# Fitting a minibinder to a HicB-like antitoxin

The site on this target, a bacterial HicB-like antitoxin domain-containing protein, posed a mixed chemical problem. Nonpolar side chains on its strands lay among acidic ones, a helix added more negative charge, and a nearby stretch offered polar groups and arginines. A binder had to cover the greasy surface without burying charges that lacked a partner.

Target sequence: MAIILKERATALTAIVEPSDGKYVIVCPELDLAAEGDTLEAAFEDLIEMAIDYAEQYMEEYDRFSQSPNRAAHAPFIQAIHAMGSKEHVKTLFT

Starting minibinder, 76 residues: ERFELAWEKGDFKIYRKGNKKLIVVRRKDENGDIYLSFVVRQREDGVVSQFALSFKLGDLEKVMREAVRRFEEKIQ

Folding the sequences together gives this model.
């Protein structure tokens, strides 16, 4: 059943919040938030943050996947890790 | 210089101290237990360092001690 996970990659949310001349972008599915001077900069930082988070998550998978507040992140983390590039990871966001 | 609140909405907060950002998210599980998710992110000379941890609020002193230790190690 090796192919099941590709169909389980769910769309991630990027919620934009303008704030005092800056932008904040929130990804509630992964409990992440980034900020930037432009929407594009904030989104780029969010994507980098998500990739870095996925790397740590995978390195300590048992600890993170068993944590009550992070266990639900695992399917998204596996999808991010499998994609390997910022451009591909951006396609997970709606 | 201290970590200062830069933004908040709902269960999300962003704190900033110079080139360091601390994202704090509060989650409550079905038993009413409160968990805090932390992400620390720093950009220095083009190099990004990032570290995530979480803890149950009832263990505050122990978790605060560990969070400070890991944060200091990550930004060294």
């Amino acid at each position: 059943m090796a192919i099941i996970l590709k169909e389980r990659a769910t769309a991630l949310t990027a919620i934009v919040e303008p704030s005092d001349g800056k932008y904040v972008i929130v990804c509630p599915e992964l409990d992440l938030a980034a900020e930037g001077d432009t929407l594009e900069a904030a989104f780029e930082d969010l994507i980098e943050m998500a990739i870095d988070y996925a790397e740590q998550y995978m390195e300590e998978y048992d600890r993170f996947s068993q944590s009550p507040n992070r266990a639900a992140h695992a399917p998204f983390i596996q999808a991010i890790h499998a994609m390997g590039s910022k451009e591909h990871v951006k396609t997970l966001f709606t | 210089e201290r970590f200062e609140l830069a933004w908040e909405k709902g269960d999300f907060k962003i704190y900033r101290k110079g080139n360091k950002k601390l994202i704090v998210v509060r989650r409550k599980d079905e038993n009413g237990d409160i968990y805090l998710s932390f992400v620390v992110r720093q950009r220095e000379d083009g190099v990004v360092s990032q570290f995530a941890l979480s803890f149950k609020l009832g263990d505050l002193e122990k978790v605060m001690r560990e969070a400070v230790r890991r944060f200091e190690e990550k930004i060294q």

All structures and outcomes here were computed by a predictive model, not measured, and real binding may differ. Each round applied one or more changes to the best design so far, and every change was in the binder.

## Round 1: W7F, F12H and Y35W

The W7F, F12H and Y35W variant was predicted to bind far less tightly than the starting design. Originally, binder W7 lay against target E17, V24 and V26, binder F12 against target V26, P28 and D31, and binder Y35 against target P68 and N69. The variant could not be placed reliably, so its contacts were unknown and no single change could be blamed.

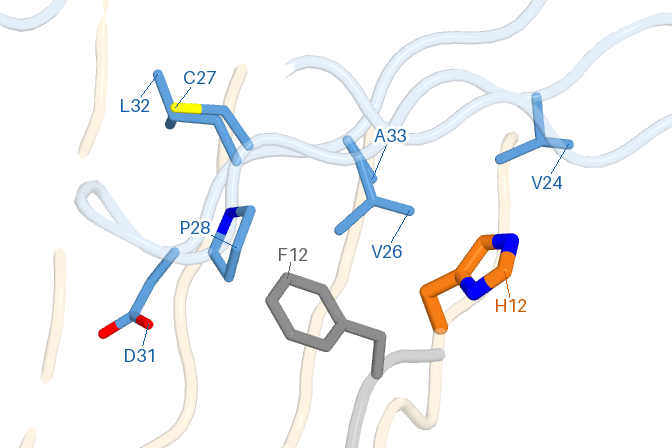
F12H overlaid on the earlier pose near target V26, P28 and D31, with the old side chain gray, the new one orange and target residues blue. The close-ups each come from a single predicted structure, whose polar contacts are dashed; a bond that most other predictions lack is treated as absent in the text.

## Round 2: W7V

With W7V alone, predicted affinity worsened sharply. Tryptophan on the binder's first strand had covered target E17, V24 and V26, whereas the valine variant had no dependable placement. A small branched side chain probably could not span the surface that the broad ring had shielded from water.

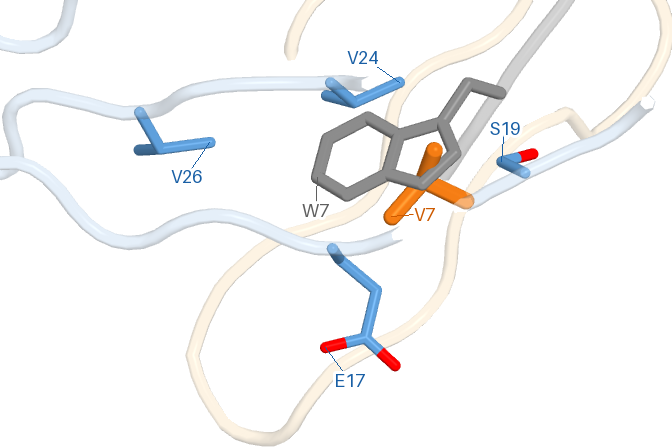
W7V beside target E17, S19, V24 and V26.

## Round 3: K13R, Y35W and F38V

K13R, Y35W and F38V were tried together, and modelled binding rose greatly. On the binder's fourth strand, W35 rested on target loop residues P68 and N69, as tyrosine had. Binder position 38 kept its backbone hydrogen bond to target R70, and position 13 had no lasting contact before or after.

Elsewhere, binder I23 reached target L32, binder D29 met target P68, and binder S37 gained a hydrogen bond to target D31. The interface may have settled more snugly, though the credit could not be divided. All three changes were carried forward.

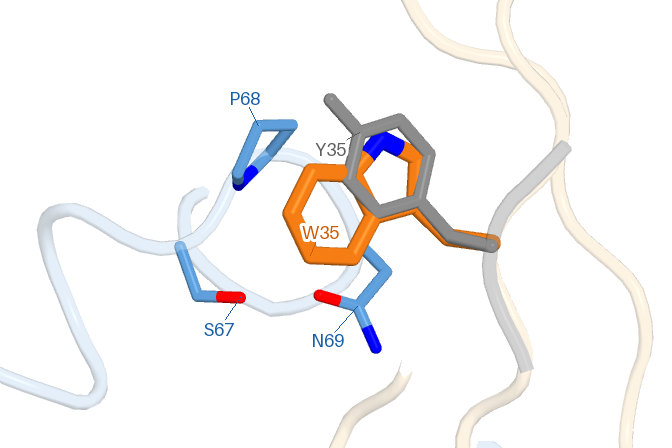
Y35W beside target S67, P68 and N69.

## Round 4: L36F

By the model's reckoning, the L36F variant was about as good a binder as the best design so far. Leucine and phenylalanine both only grazed target N69, so the extra bulk apparently had little to cover. The binder kept L36.

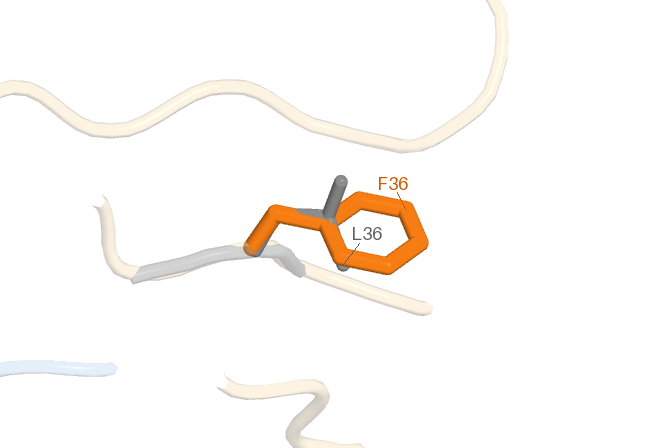
L36F, with no target residue near enough to be drawn.

## Round 5: L53D

The L53D variant was predicted to bind more tightly than the best design so far. This fifth-strand position kept its backbone hydrogen bond to target R70, and aspartate added a salt bridge to target R63, although binder R43 lost its bridge to target E48. The gain could have come from the new charge pair or simply from removing leucine from polar surroundings. L53D was carried forward.

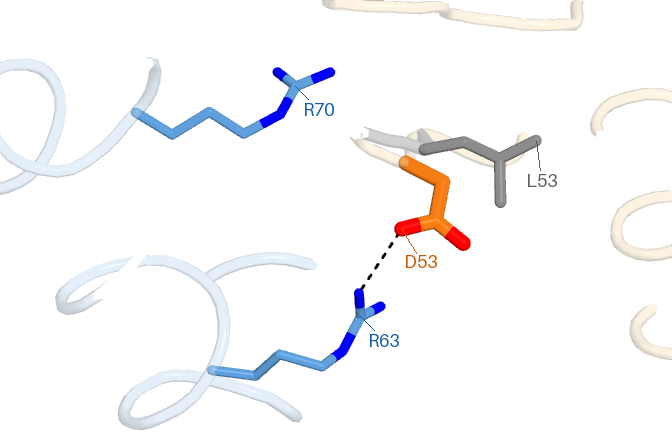
L53D beside target R63 and R70.

## Round 6: V38Q, V39L and R41E

With V38Q, V39L and R41E, computed affinity worsened greatly. On the fourth strand, binder R41 had formed salt bridges with target D45, E48 and D52 and leaned on target M49. Glutamate held no steady contact, and the binder shifted on the target. Its positions 38 and 39 made glancing contacts at most, before or after. Repulsion from the acidic helix was a likely cause, though R41E was not tested alone.

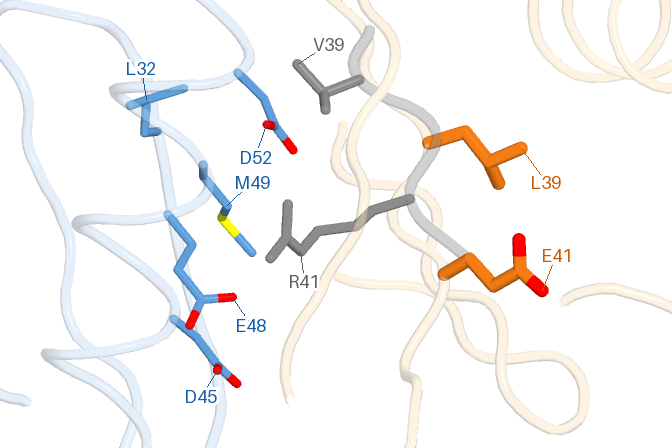
R41E and V39L with target L32, D45, E48, M49 and D52.

## Round 7: D53G

When D53G was tried, modelled binding held about steady. Glycine gave up the salt bridge to target R63 but kept the backbone hydrogen bond to target R70, while binder R43 regained its bridge to target E48. The aspartate's charge thus seemed dispensable, suggesting that its earlier benefit owed something to losing leucine. With no clear gain, the binder kept D53.

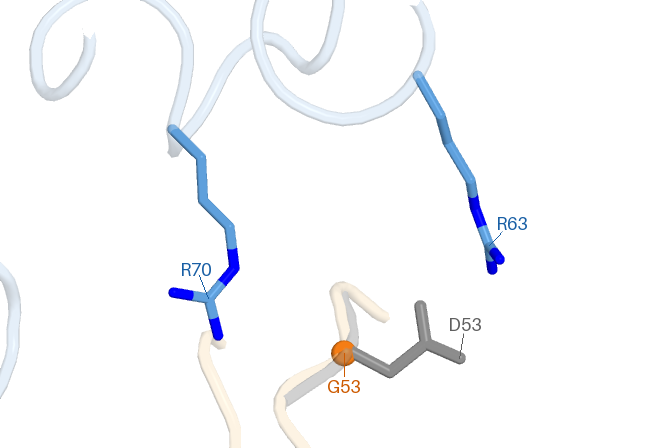
D53G beside target R63 and R70.

## Round 8: F12V, A52I and S54A

The model rated the F12V, A52I and S54A variant a far weaker binder than the best design so far. Binder V12 only skimmed target V26 and A33, where phenylalanine had covered target V26, P28 and D31. Binder A54 lacked the hydroxyl of serine and lost its hydrogen bonds to target N69 and R70. Binder I52 kept alanine's contacts with target Y53 and Q56 and also reached target R70, which apparently did not offset the losses.

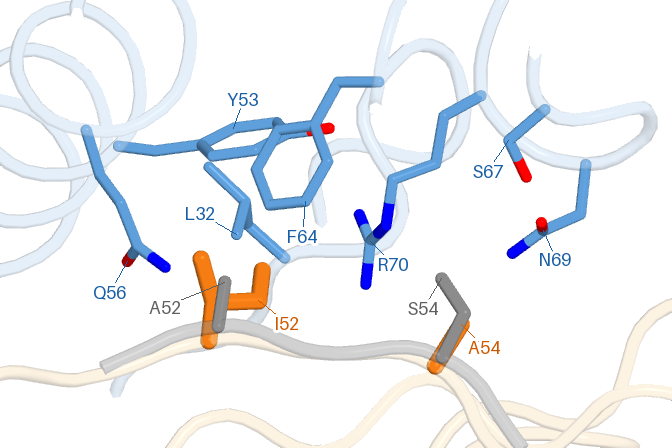
A52I and S54A with target Y53, Q56, N69 and R70.

## Round 9: I14V

The I14V variant was expected to bind about as tightly as the best design so far. Shortening this second-strand side chain loosened its contact with target A33, while binder F12 picked up target L32. The patch seemed to tolerate a small trim, but the change was not adopted.

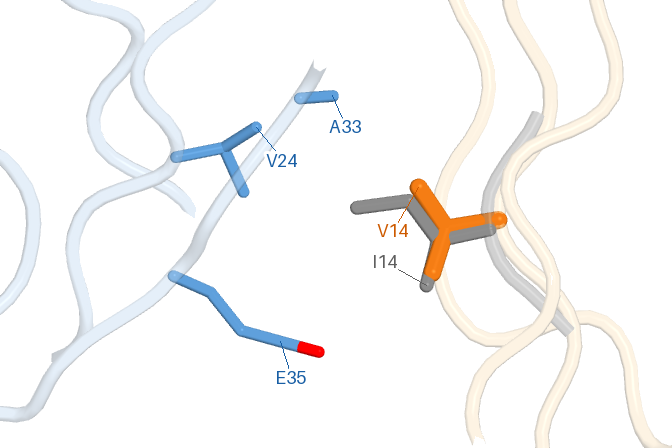
I14V beside target V24, A33 and E35.

## Round 10: V25N, W35R and R41F

After V25N, W35R and R41F, predicted affinity was much worse. Binder N25 added a hydrogen bond to its existing neighbour, target D31, but binder R35 scarcely reached target P68 and N69, where tryptophan had rested. Binder F41 lay against target D45 and M49 without any of arginine's salt bridges. Lost charge pairing and poorer loop coverage could both have contributed.

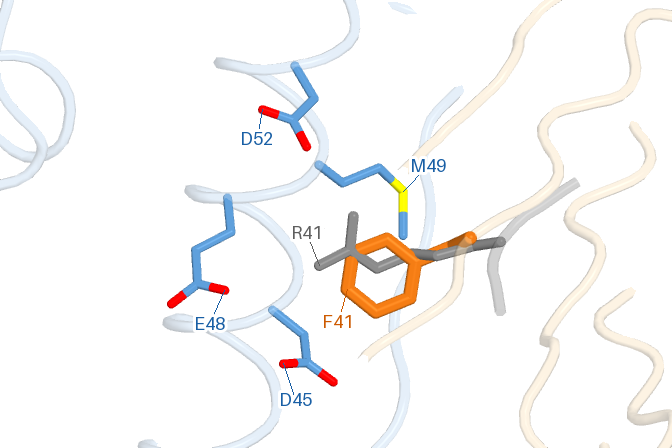
R41F beside target D45, E48, M49 and D52.

## Round 11: F51L

Trying F51L left binding roughly level, according to the model. Phenylalanine on the fifth strand had pressed against target Q56, which leucine merely brushed, and binder R27 gained contact with target N69. The ring appeared inessential, but replacing it offered no advantage, so it stayed.

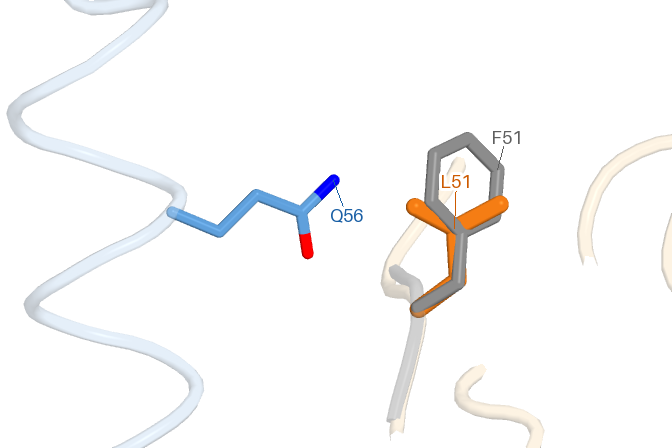
F51L beside target Q56.

## Round 12: F12N, I14V and A52G

By the model's reckoning, F12N, I14V and A52G made a far weaker binder than the best design so far. No trustworthy arrangement of the complex emerged. Previously, binder F12 and I14 had covered the patch around target V26 and A33, and binder A52 had sat against target Y53. Since I14V alone was tolerated, suspicion fell on the other two changes, or on the combined loss of nonpolar surface.

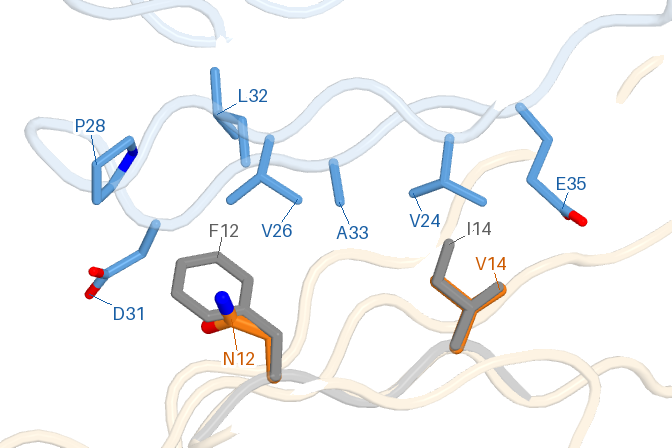
F12N and I14V overlaid on the earlier pose near target V26, P28, D31 and A33.

## Round 13: R41Y, D53Y and K74R

The R41Y, D53Y and K74R variant was predicted to bind less tightly than the best design so far. Binder Y41 touched target D45 and M49 but could not form arginine's salt bridges, and tyrosine at binder position 53 lost the bridge to target R63. On the binder's helix, R74 paired with target E60, which lysine had hardly reached, but also approached the positive target R63. The exchange of charge pairs was probably unfavorable overall.

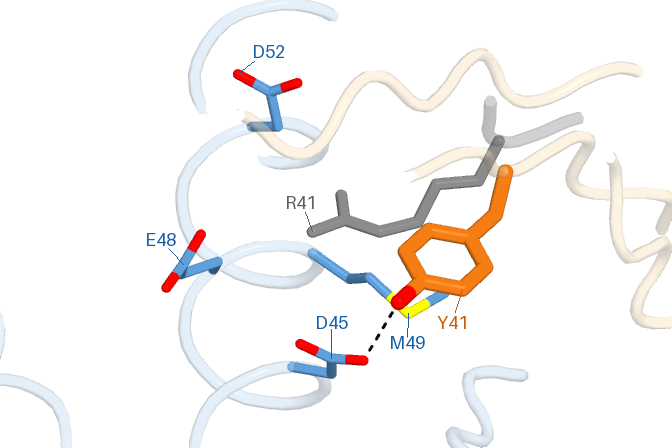
R41Y beside target D45, E48, M49 and D52.

## Round 14: W35N, V38Q and A52D

With W35N, V38Q and A52D, modelled affinity worsened steeply. Binder N35 replaced the ring's packing with a backbone hydrogen bond to target N69, and the backbone at binder position 38 bonded to target R70. Binder D52 left alanine's partners, target Y53 and Q56, for target R63 and R70, while binder R27 lost its hydrogen bond to target P28. A charge in alanine's snug position may have pulled the strand out of alignment, a reminder that new polar contacts need not improve a fit.

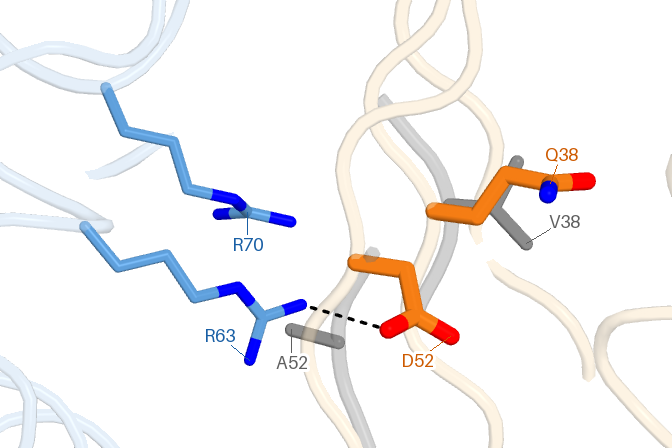
A52D and V38Q near target R63 and R70, with the old binder overlaid on the new pose.

## Round 15: F12W, F51Y and M64K

F12W, F51Y and M64K were tried, and computed binding stayed about the same. Binder W12 kept phenylalanine's contacts and extended to target L32 and A33, but binder I23 lost target L32, so coverage may simply have changed hands. Binder Y51 still met target Q56, and position 64 on the binder's helix had no stable contact in either form. None was kept.

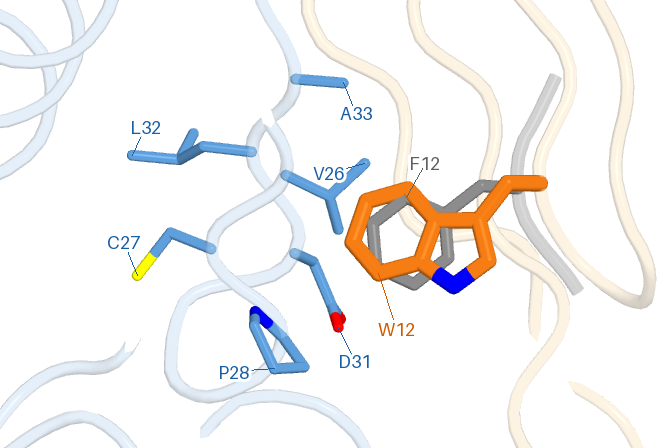
F12W beside target V26, P28, D31, L32 and A33.

## Round 16: R16Y, W35Y and K74Y

The model judged the R16Y, W35Y and K74Y variant about as good a binder as the best design so far. Binder Y16 traded a salt bridge with target E35 for a hydrogen bond and packing, removing a positive charge near target K22. Binder Y35 still covered target P68 and N69, and binder Y74 engaged target Q56 and E59 more fully than lysine had. Either ring may have suited the loop, or gains and losses may have cancelled. The changes were set aside.

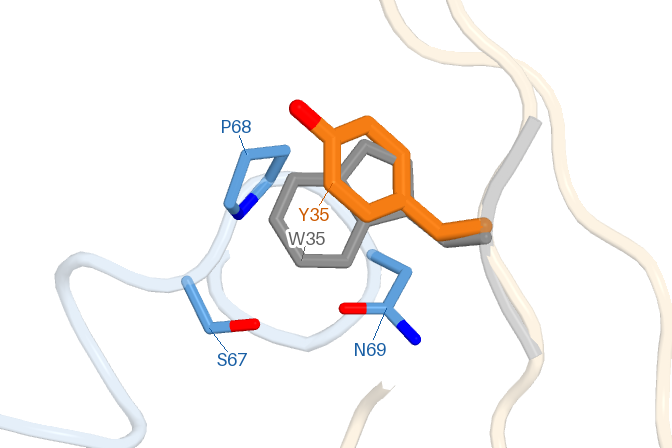
W35Y beside target S67, P68 and N69.

## Round 17: D53Q

The D53Q variant was predicted to bind about as tightly as the best design so far. Like glycine, glutamine lost the salt bridge to target R63 and preserved the backbone hydrogen bond to target R70. This again suggested that a negative charge was optional here. Aspartate remained.

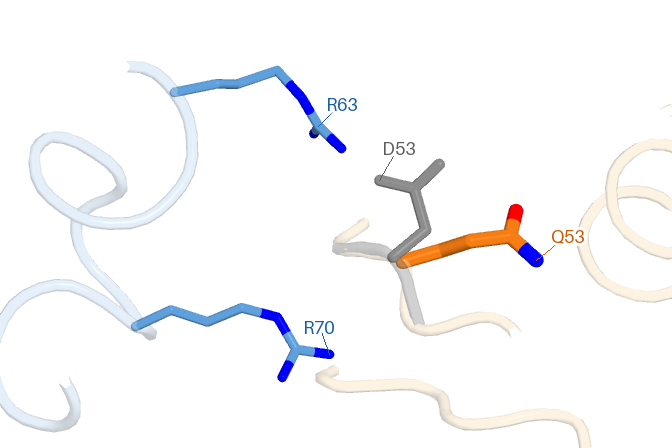
D53Q beside target R63 and R70.

## Round 18: K21R, Q50M and A52N

With K21R, Q50M and A52N, expected affinity worsened. The salt bridge from binder position 21 moved from target E35 to target D45. Binder M50 gained contact with target Y53 but lost glutamine's hydrogen bond to the backbone of target M49. Binder N52 kept alanine's contacts and added a hydrogen bond to target R70, while binder S37 let go of target D31. These mixed effects did not single out a cause.

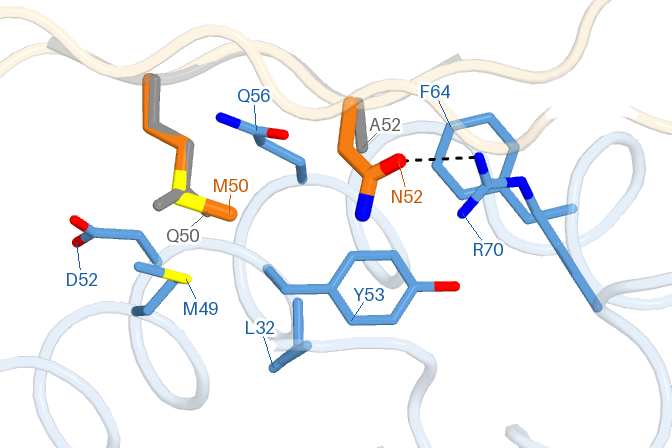
A52N and Q50M with target M49, D52, Y53, Q56 and R70.

## Round 19: Q50R

Q50R was tried, and modelled binding held roughly steady. Arginine exchanged the hydrogen bond to the backbone of target M49 for salt bridges with target D45, E48 and D52. Binder R41 already served those residues and now lost its bridge to target E48, so the two arginines may have competed. The change was not kept.

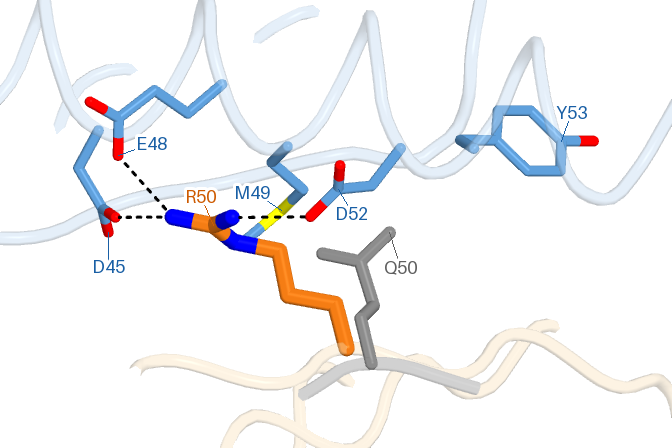
Q50R beside target D45, E48, M49, D52 and Y53.

## The design with K13R, Y35W, F38V and L53D

The best design overall came from round 5 and included the changes from round 3. It was predicted to bind far more tightly than the start, with a confidently modelled interface.

Final sequence: ERFELAWEKGDFRIYRKGNKKLIVVRRKDENGDIWLSVVVRQREDGVVSQFADSFKLGDLEKVMREAVRRFEEKIQ

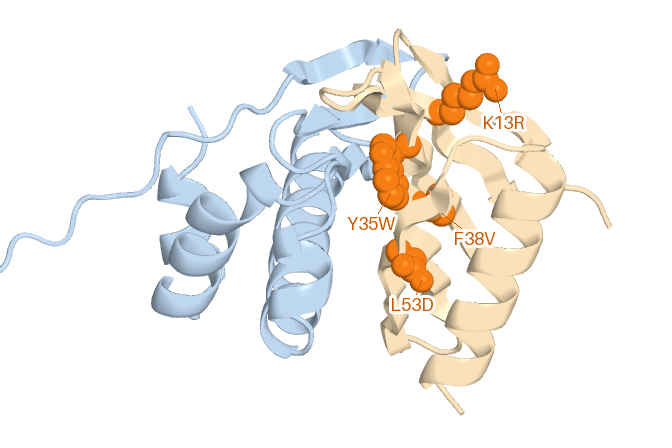
The whole final complex, with the target pale blue, the binder pale orange and the side chains changed by K13R, Y35W, F38V and L53D as orange spheres.

## What this target wanted from a binder

The predictions favored large aromatic side chains over the target's V24, V26 and P28 patch: tryptophan at binder position 7, and phenylalanine or tryptophan at 12. They also favored tryptophan or tyrosine at binder position 35, against target P68 and N69. Of these, only position 7 was tested alone.

Facing the acidic helix, they favored arginine at binder position 41, while a second arginine at 50 added no clear benefit. Along the binder's fifth strand, the preferred pattern was a small alanine at 52, aspartate, glutamine or glycine rather than leucine at 53, and a hydrogen-bonding serine at 54. Binder K9, R27 and S37 supplied further polar contacts but were never varied.

The changes to avoid, on these predictions, were swapping the rings at binder positions 7, 12 and 35 for small or polar nonaromatic side chains, removing or reversing the charge at 41, and replacing alanine at 52. Most of those warnings came from grouped changes, so they applied more firmly to the combinations than to any one residue.